Edits to a nanobody modelled against a MIP18 family-like protein

The target was a MIP18 family-like domain-containing protein from Thermococcaceae.

Target sequence: MLGVKEVIDKLRNVVNPFTGIDIVSEGLVTKVIVEDRKVVIYVAFARYTPPGPFAMAITWPVQAKIAREIGRILEEEFEEVEVIDDTTLQRYYPLEEV

Starting nanobody, numbered sequentially along the chain: QVQLQESGGGLVQAGGSLRLSCAVSGSIISIGYVDWYRQAPGKQRELVASLISDFITTYADSVKGRFTITRDNAKNTVYLQMNSLKPEDTAVYYCHAEILVRGGEPTMREYWGQGTQVTVSS

The two are predicted to dock like this:
Amino acid sequence: MLGVKEVIDKLRNVVNPFTGIDIVSEGLVTKVIVEDRKVVIYVAFARYTPPGPFAMAITWPVQAKIAREIGRILEEEFEEVEVIDDTTLQRYYPLEEV
Amino acid sequence: QVQLQESGGGLVQAGGSLRLSCAVSGSIISIGYVDWYRQAPGKQRELVASLISDFITTYADSVKGRFTITRDNAKNTVYLQMNSLKPEDTAVYYCHAEILVRGGEPTMREYWGQGTQVTVSS
């Protein structure tokens, strides 16, 4: 069973494809909650996205890809994985209602 | 209804080339990213290449310099050009994407293709 430290260590393998920097070193992971077989990852997506349709068009696919990779890596160890915005509480993963 | 369909797989000799296609059909607004995964018998599925936001490309180390991912936005089709193929590249190749789907309220959905077999003989 993985704890918070082990989860953060696994997340260092997720690289922001725009910057080339892992999401932990880049400061995108701001909170991790582990509860039995569930993990929730809070990400600093909305507060670093400039307003406007141009900025959203560029950042949306990158953020979606990062959230997908977080989910994929952690679902090896957890039954439930959520990726949630640390400001708006928007859920980025999973995409479909459970 | 949105669907991803792979094509272009087959049998090729080592050193040869293949181009895989992933055609996206259905009522879509935009494609966020497209991945190519592959899965060899007895192995875990692995990410091979990604095209994100139409211009950011990433590749697994094992395929860098040999594989190129591109998109034809007019056809909603993503290609994986595979050069200098090796027997180790033998696998079923899967297309995967996250897509903003048209509807009453636009929604973001993920989709997988059914896969296409690539076999590289020595």
């Amino acid at each position: 069973m993985l704890g918070v430290k082990e989860v953060i260590d696994k997340l260092r393998n997720v690289v922001n494809p725009f910057t080339g920097i892992d999401i932990v070193s880049e400061g995108l992971v701001t909170k991790v909650i582990v509860e039995d077989r569930k993990v929730v990852i809070y990400v600093a997506f909305a507060r670093y996205t400039p307003p406007g349709p141009f900025a959203m068009a560029i950042t949306w696919p990158v953020q979606a890809k990062i959230a997908r990779e977080i989910g994929r890596i952690l679902e090896e160890e957890f039954e439930e994985v959520e990726v949630i915005d640390d400001t708006t509480l928007q859920r980025y993963y999973p995409l479909e209602e459970v | 209804q949105v669907q991803l369909q792979e094509s272009g797989g087959g049998l090729v000799q080592a050193g040869g080339s293949l181009r895989l296609s992933c055609a996206v059909s259905g009522s879509i607004i935009s494609i966020g990213y497209v991945d190519w995964y592959r899965q060899a018998p007895g192995k875990q599925r692995e990410l091979v290449a990604s095209l994100i936001s139409d211009f950011i490309t990433t590749y697994a180390d094992s395929v860098k310099g040999r594989f190129t991912i591109t998109r034809d936005n007019a056809k909603n089709t993503v290609y994986l050009q595979m050069n200098s193929l090796k027997p180790e590249d033998t696998a079923v190749y899967y297309c995967h994407a996250e897509i903003l789907v048209r509807g009453g309220e636009p929604t973001m959905r993920e989709y997988w293709g059914q896969g296409t077999q690539v076999t590289v003989s020595s």

All structures and binding effects here are computed estimates that only experiments could confirm.

Once G32N was in CDR1, predicted affinity was far lower than for the starting design. The glycine had only grazed target W60 and P61, and the variant could not be placed reliably. A polar amide may suit this nonpolar patch poorly.

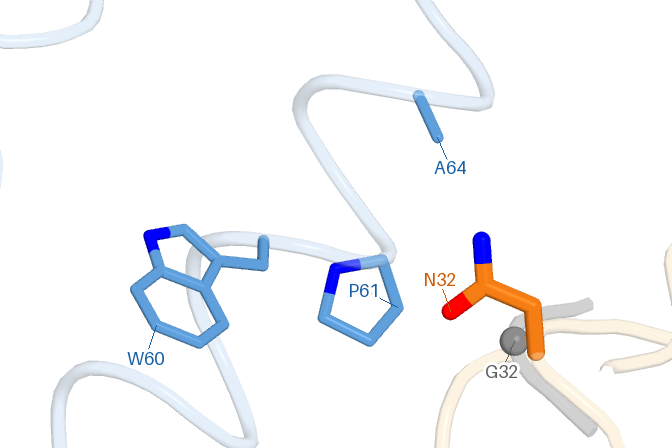
G32N beside target W60, P61 and A64, with the old side chain gray, the new one orange and target residues blue. These views use one predicted model apiece and draw its polar contacts as dashes; the description keeps to bonds found in a majority of the models.

D35E, in CDR1, gave a worse predicted binder. The aspartate had formed a salt bridge with target K65 while lying near the like-charged E69. No dependable pose emerged for glutamate, whose extra length may have misplaced the charge between them.

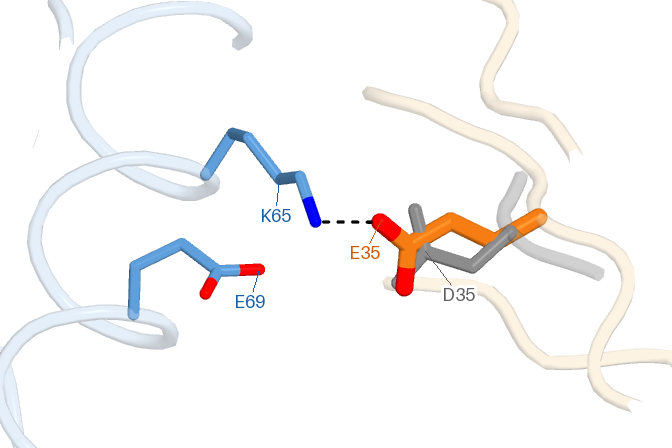
D35E with target K65 and E69.

The CDR1 variant S30H/I31N was likely looser than the running best. Both original residues had just brushed target W60. The new binding geometry was uncertain, and such faint contacts did not explain the loss or show which edit caused it.

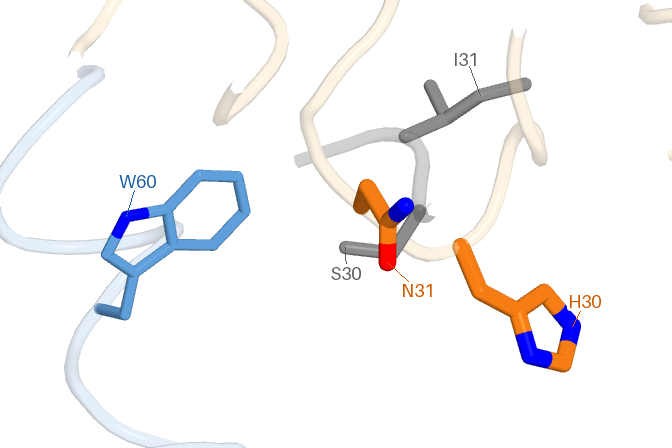
S30H/I31N overlaid on the earlier pose, with target W60.

For G32W/S53W, the prediction was much worse binding. G32 had lain at the edge of target W60 and P61, and S53 in CDR2 had rested against P61. No reliable pose was found. Two indoles may have crowded the same stretch of helix, although their effects could not be separated.

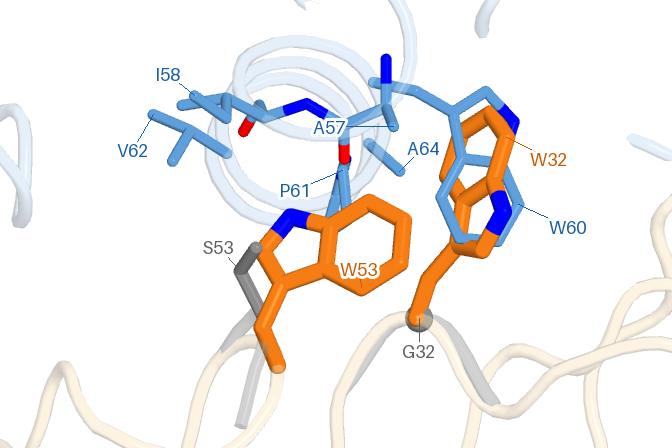
G32W/S53W overlaid on the earlier pose, with target A57, I58, W60, P61, V62 and A64.

The computed verdict on Y33W was sharply reduced binding. This CDR1 tyrosine had packed against target A64, K65 and R68, whereas the tryptophan variant had no trustworthy placement. Aromatic character alone was apparently insufficient, suggesting a site matched to tyrosine's shape.

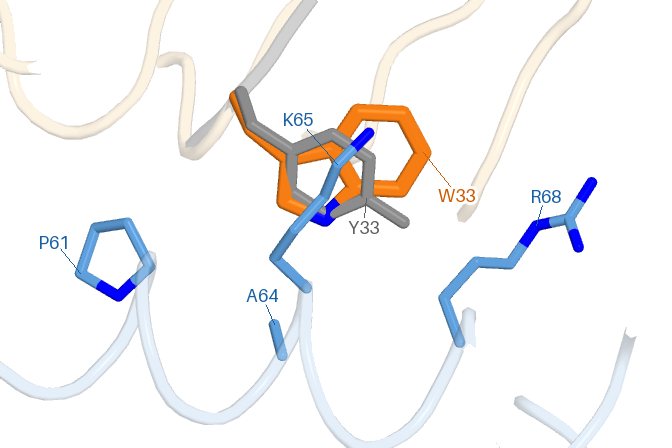
Y33W with target P61, A64, K65 and R68.

Y111V likely made the nanobody a tighter binder, and it became the running best. The CDR3 tyrosine had made no lasting target contact, but valine packed against target V98. Binder V2 also reached that residue, binder R109 met target E96, and binder E110 gained a backbone hydrogen bond with E96. The compact, β-branched side chain may have let the target's C-terminal tail settle alongside CDR3.

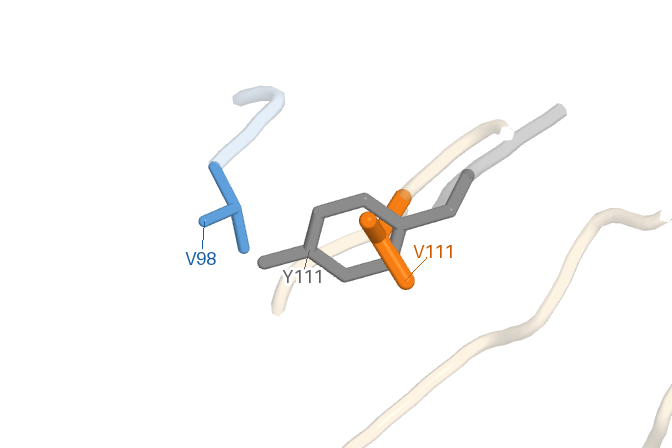
Y111V with target V98.

With E98L added to CDR3, modelled affinity was far lower. Glutamate had touched target A64 and L95, and leucine kept only A64. Elsewhere, binder L100 contacted target W60, while binder E110 lay near the like-charged target E97. The lost packing and possible repulsion may have contributed, but did not clearly account for so large a drop.

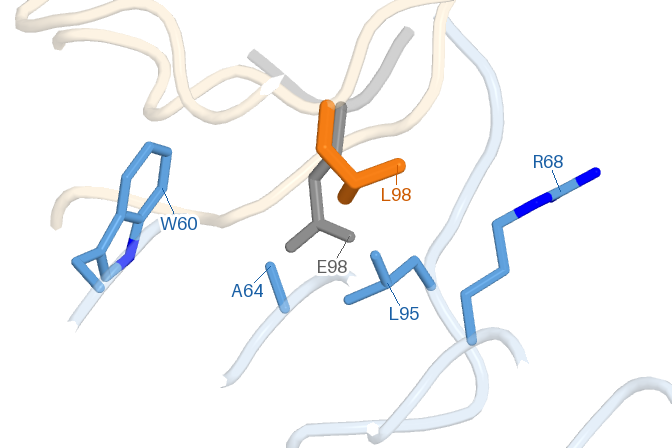
E98L with target W60, A64, R68 and L95.

E98V produced a better predicted binder and was carried forward with Y111V. Valine gave up target A64 but retained L95. Binder S53 gained a hydrogen bond to the backbone of target I58, binder F55 packed against I58, and binder H96 hydrogen-bonded to target R68. Given the leucine result, a short, branched shape probably mattered more than simply removing the charge.

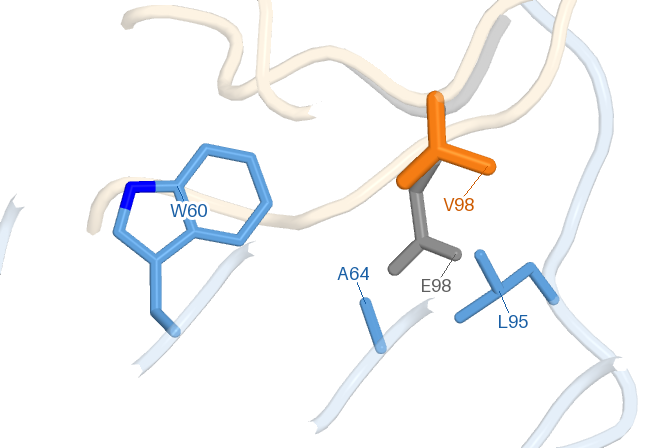
E98V with target W60, A64 and L95.

G32Y/M108V was likely tighter than the running best and replaced it. Where glycine had scarcely reached the target, tyrosine packed against W60, P61 and A64, plausibly a good nonpolar bed for a flat ring. In CDR3, methionine had touched target W60, Y92 and L95, of which valine kept L95. Binder S53 shifted its hydrogen bond to the backbone of target A57 and packed against I58. Binder E110 gained target L95, while binder L100 left W60. This variant alone could not apportion the gain.

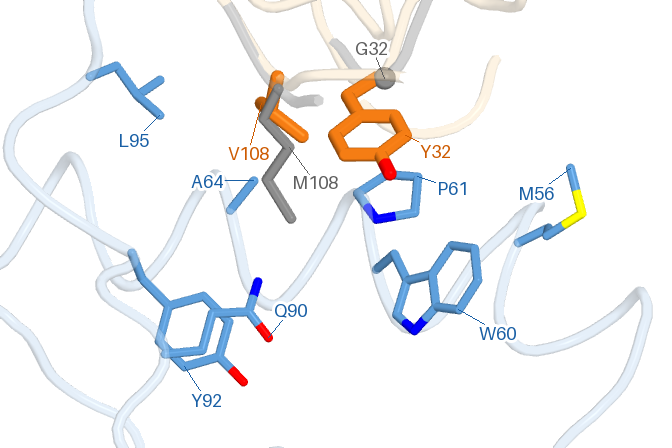
G32Y/M108V with target M56, W60, P61, A64, Q90, Y92 and L95.

Y33P was predicted to bind much worse. The tyrosine's packing against target A64, K65 and R68 gave way to an uncertain pose. Proline lacks the same reach and constrains the backbone, either of which could have disturbed CDR1.

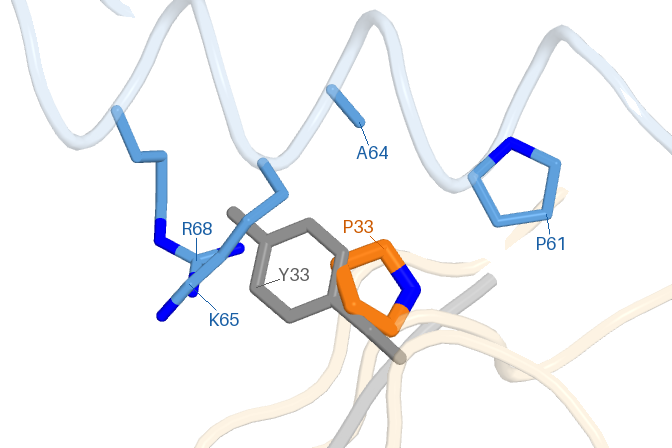
Y33P with target P61, A64, K65 and R68.

The modelled verdict on D35S was greatly reduced binding. Serine removed the charge that had paired with target K65, and the complex could not be modelled with confidence. Together with D35E, this suggested a need for both the negative charge and aspartate's short length.

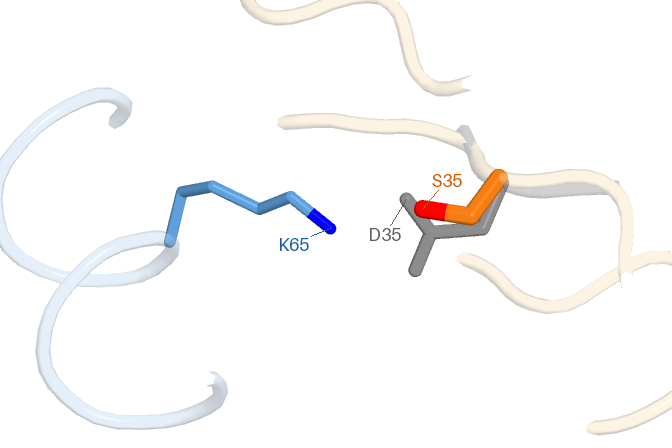
D35S overlaid on the earlier pose, with target K65.

Y32G/V108L likely made the nanobody looser than the running best. Glycine lost target A64 and only skimmed W60 and P61. Leucine touched target W60 in place of L95, and binder L100 also returned to W60. Binder S53 lost its links to target A57 and I58, and binder E110 lost L95. CDR3 packing on W60 apparently did not make up for these losses, though neither edit was isolated.

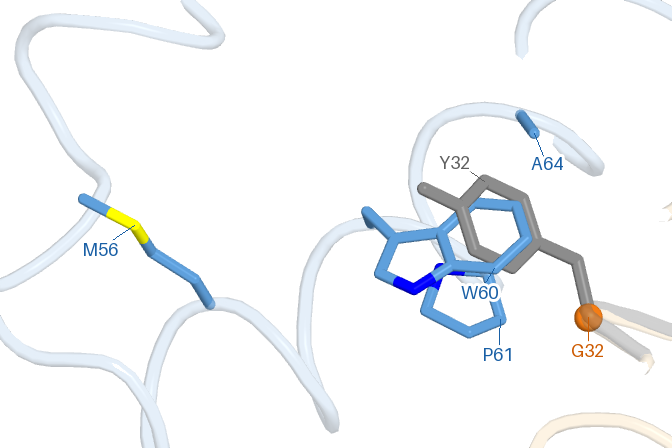
Y32G with target M56, W60, P61 and A64.

Once I52A was in CDR2, expected affinity fell steeply. Isoleucine had nestled among target P17, P61, V62 and K65, spanning a loop and a helix. The alanine variant had no convincing pose, probably because a methyl group could not fill this largely hydrophobic site.

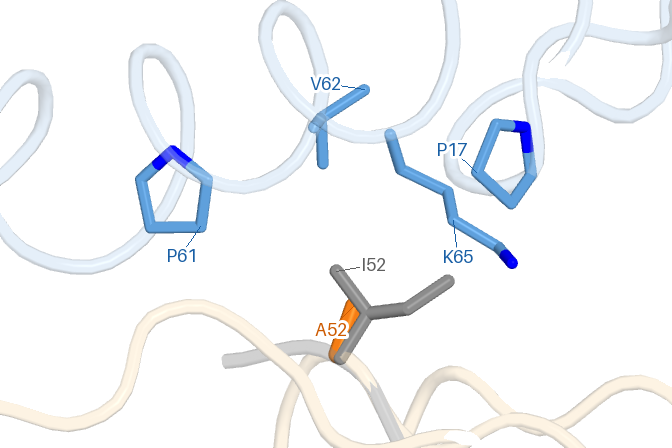
I52A overlaid on the earlier pose, with target P17, P61, V62 and K65.

R109K, in CDR3, brought essentially no predicted change in binding and was not retained. Arginine had packed against target E96 and V98 and formed a salt bridge with E96. Lysine kept only the contact with target V98, which suggested that the salt bridge contributed little.

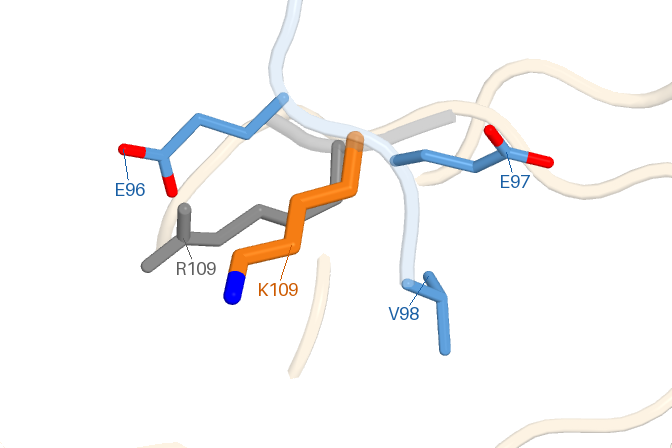
R109K with target E96, E97 and V98.

F55L/V98F was likely far looser than the running best. Binder F55 in CDR2 had packed against target F18 and I58, and binder V98 against target L95. The variant could not be positioned reliably. Losing one aromatic ring, forcing another into a site that had disfavored leucine, or both could have been responsible.

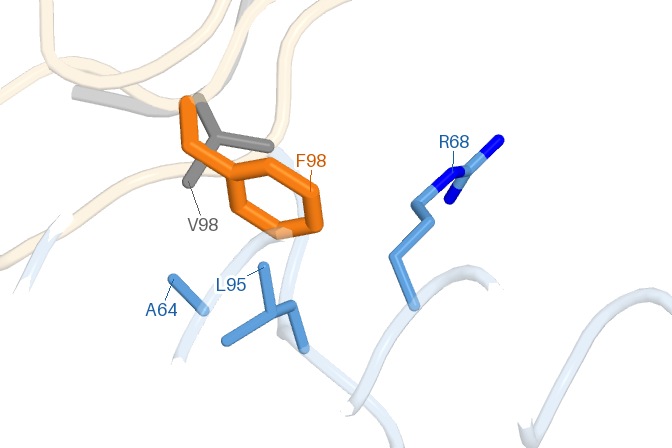
V98F overlaid on the earlier pose, with target A64, R68 and L95.

For Y32A, the estimate was worse binding. Alanine still touched target W60 and P61 but no longer reached A64. Binder S53 traded target A57 and I58 for P61, and binder V108 gained W60. This single edit showed that Y32 contributed in its own right, perhaps both by covering the helix and by holding CDR2 in position.

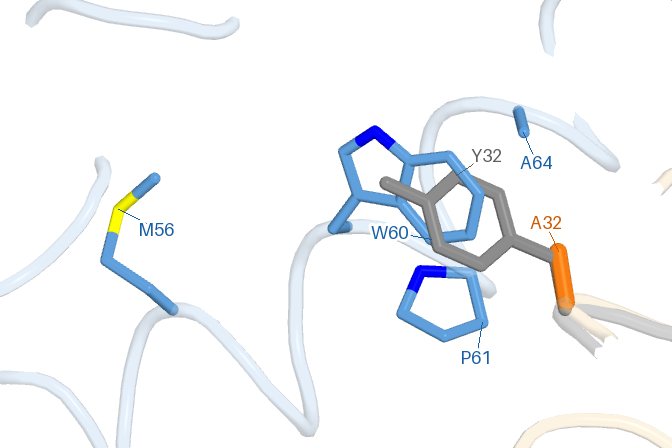
Y32A with target M56, W60, P61 and A64.

The computed verdict on E110D, in CDR3, was strongly reduced binding. Glutamate had formed a salt bridge with target R68, packed against L95 and E97 despite the latter's like charge, and made backbone hydrogen bonds with target E96 and V98. Aspartate kept the salt bridge and packed against R68 but lost the tail contacts. Binder V2 lost target V98, binder Y33 lost R68, and the hydrogen bond from binder S53 moved from A57 back to I58. The shorter side chain seemingly could not reach R68 while keeping CDR3 paired with the tail.

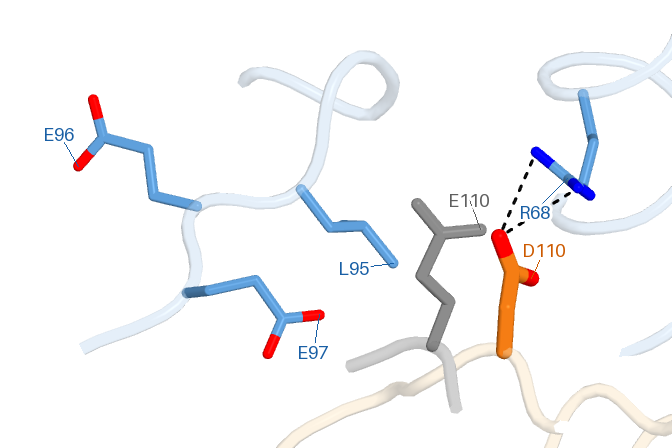
E110D with target R68, L95, E96 and E97.

Y33M likely made the nanobody far looser than the running best. Tyrosine had lain against target A64, K65 and R68, and methionine yielded no reliable pose. A flexible chain apparently replaced the phenol ring no better than tryptophan or proline had.

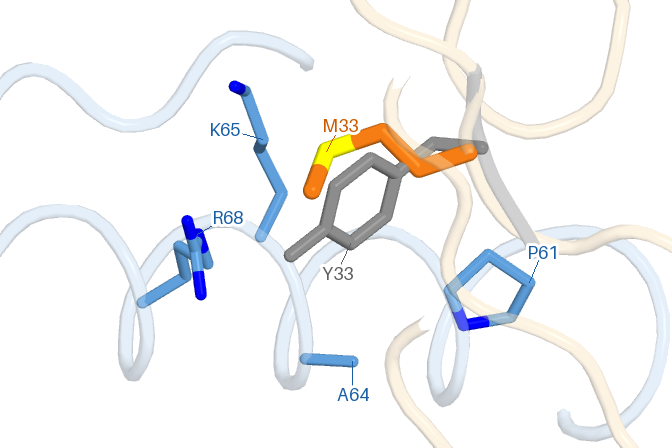
Y33M overlaid on the earlier pose, with target P61, A64, K65 and R68.

The best design overall carried G32Y/E98V/M108V/Y111V. It had a confidently modelled interface and was predicted to bind far better than the starting nanobody.

Final sequence: QVQLQESGGGLVQAGGSLRLSCAVSGSIISIYYVDWYRQAPGKQRELVASLISDFITTYADSVKGRFTITRDNAKNTVYLQMNSLKPEDTAVYYCHAVILVRGGEPTVREVWGQGTQVTVSS

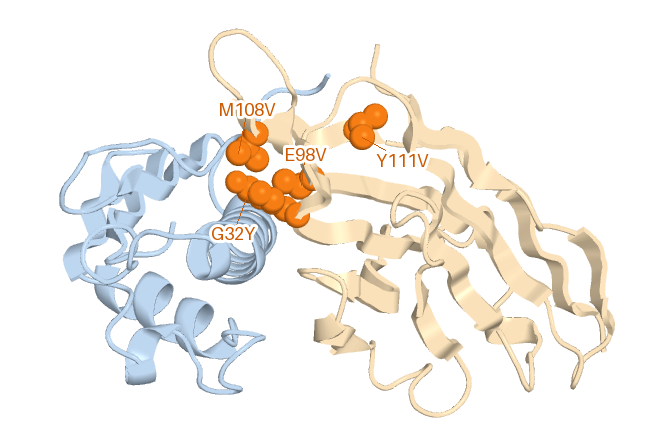
The final complex, with the target pale blue, the binder pale orange and side chains that differ from the start as orange spheres.

Along the target's helical face, the predictions favored tyrosine at binder position 32, covering W60, P61 and A64, and at 33, against A64, K65 and R68. They also favored a short acid at 35 for target K65 and a bulky aliphatic residue at 52, between target P17 and the helix. Binder F55 and I56 covered target F18, S53 bonded to the backbone of target A57, and Y37, S50 and H96 met target R72, K65 and R68 respectively, although none of these was tested alone.

At the target's tail, the predictions favored valine at binder position 98, against target L95, and at 111, against target V98. Glutamate was preferred at 110, where it reached target R68 while its backbone paired with the tail. Position 109 accepted either arginine or lysine, and valine at 108 was supported only in combination. The predictions argued against asparagine or alanine at 32, any tested replacement of Y33, a longer or uncharged residue at 35, leucine at 98, and shortening the side chain at 52 or 110.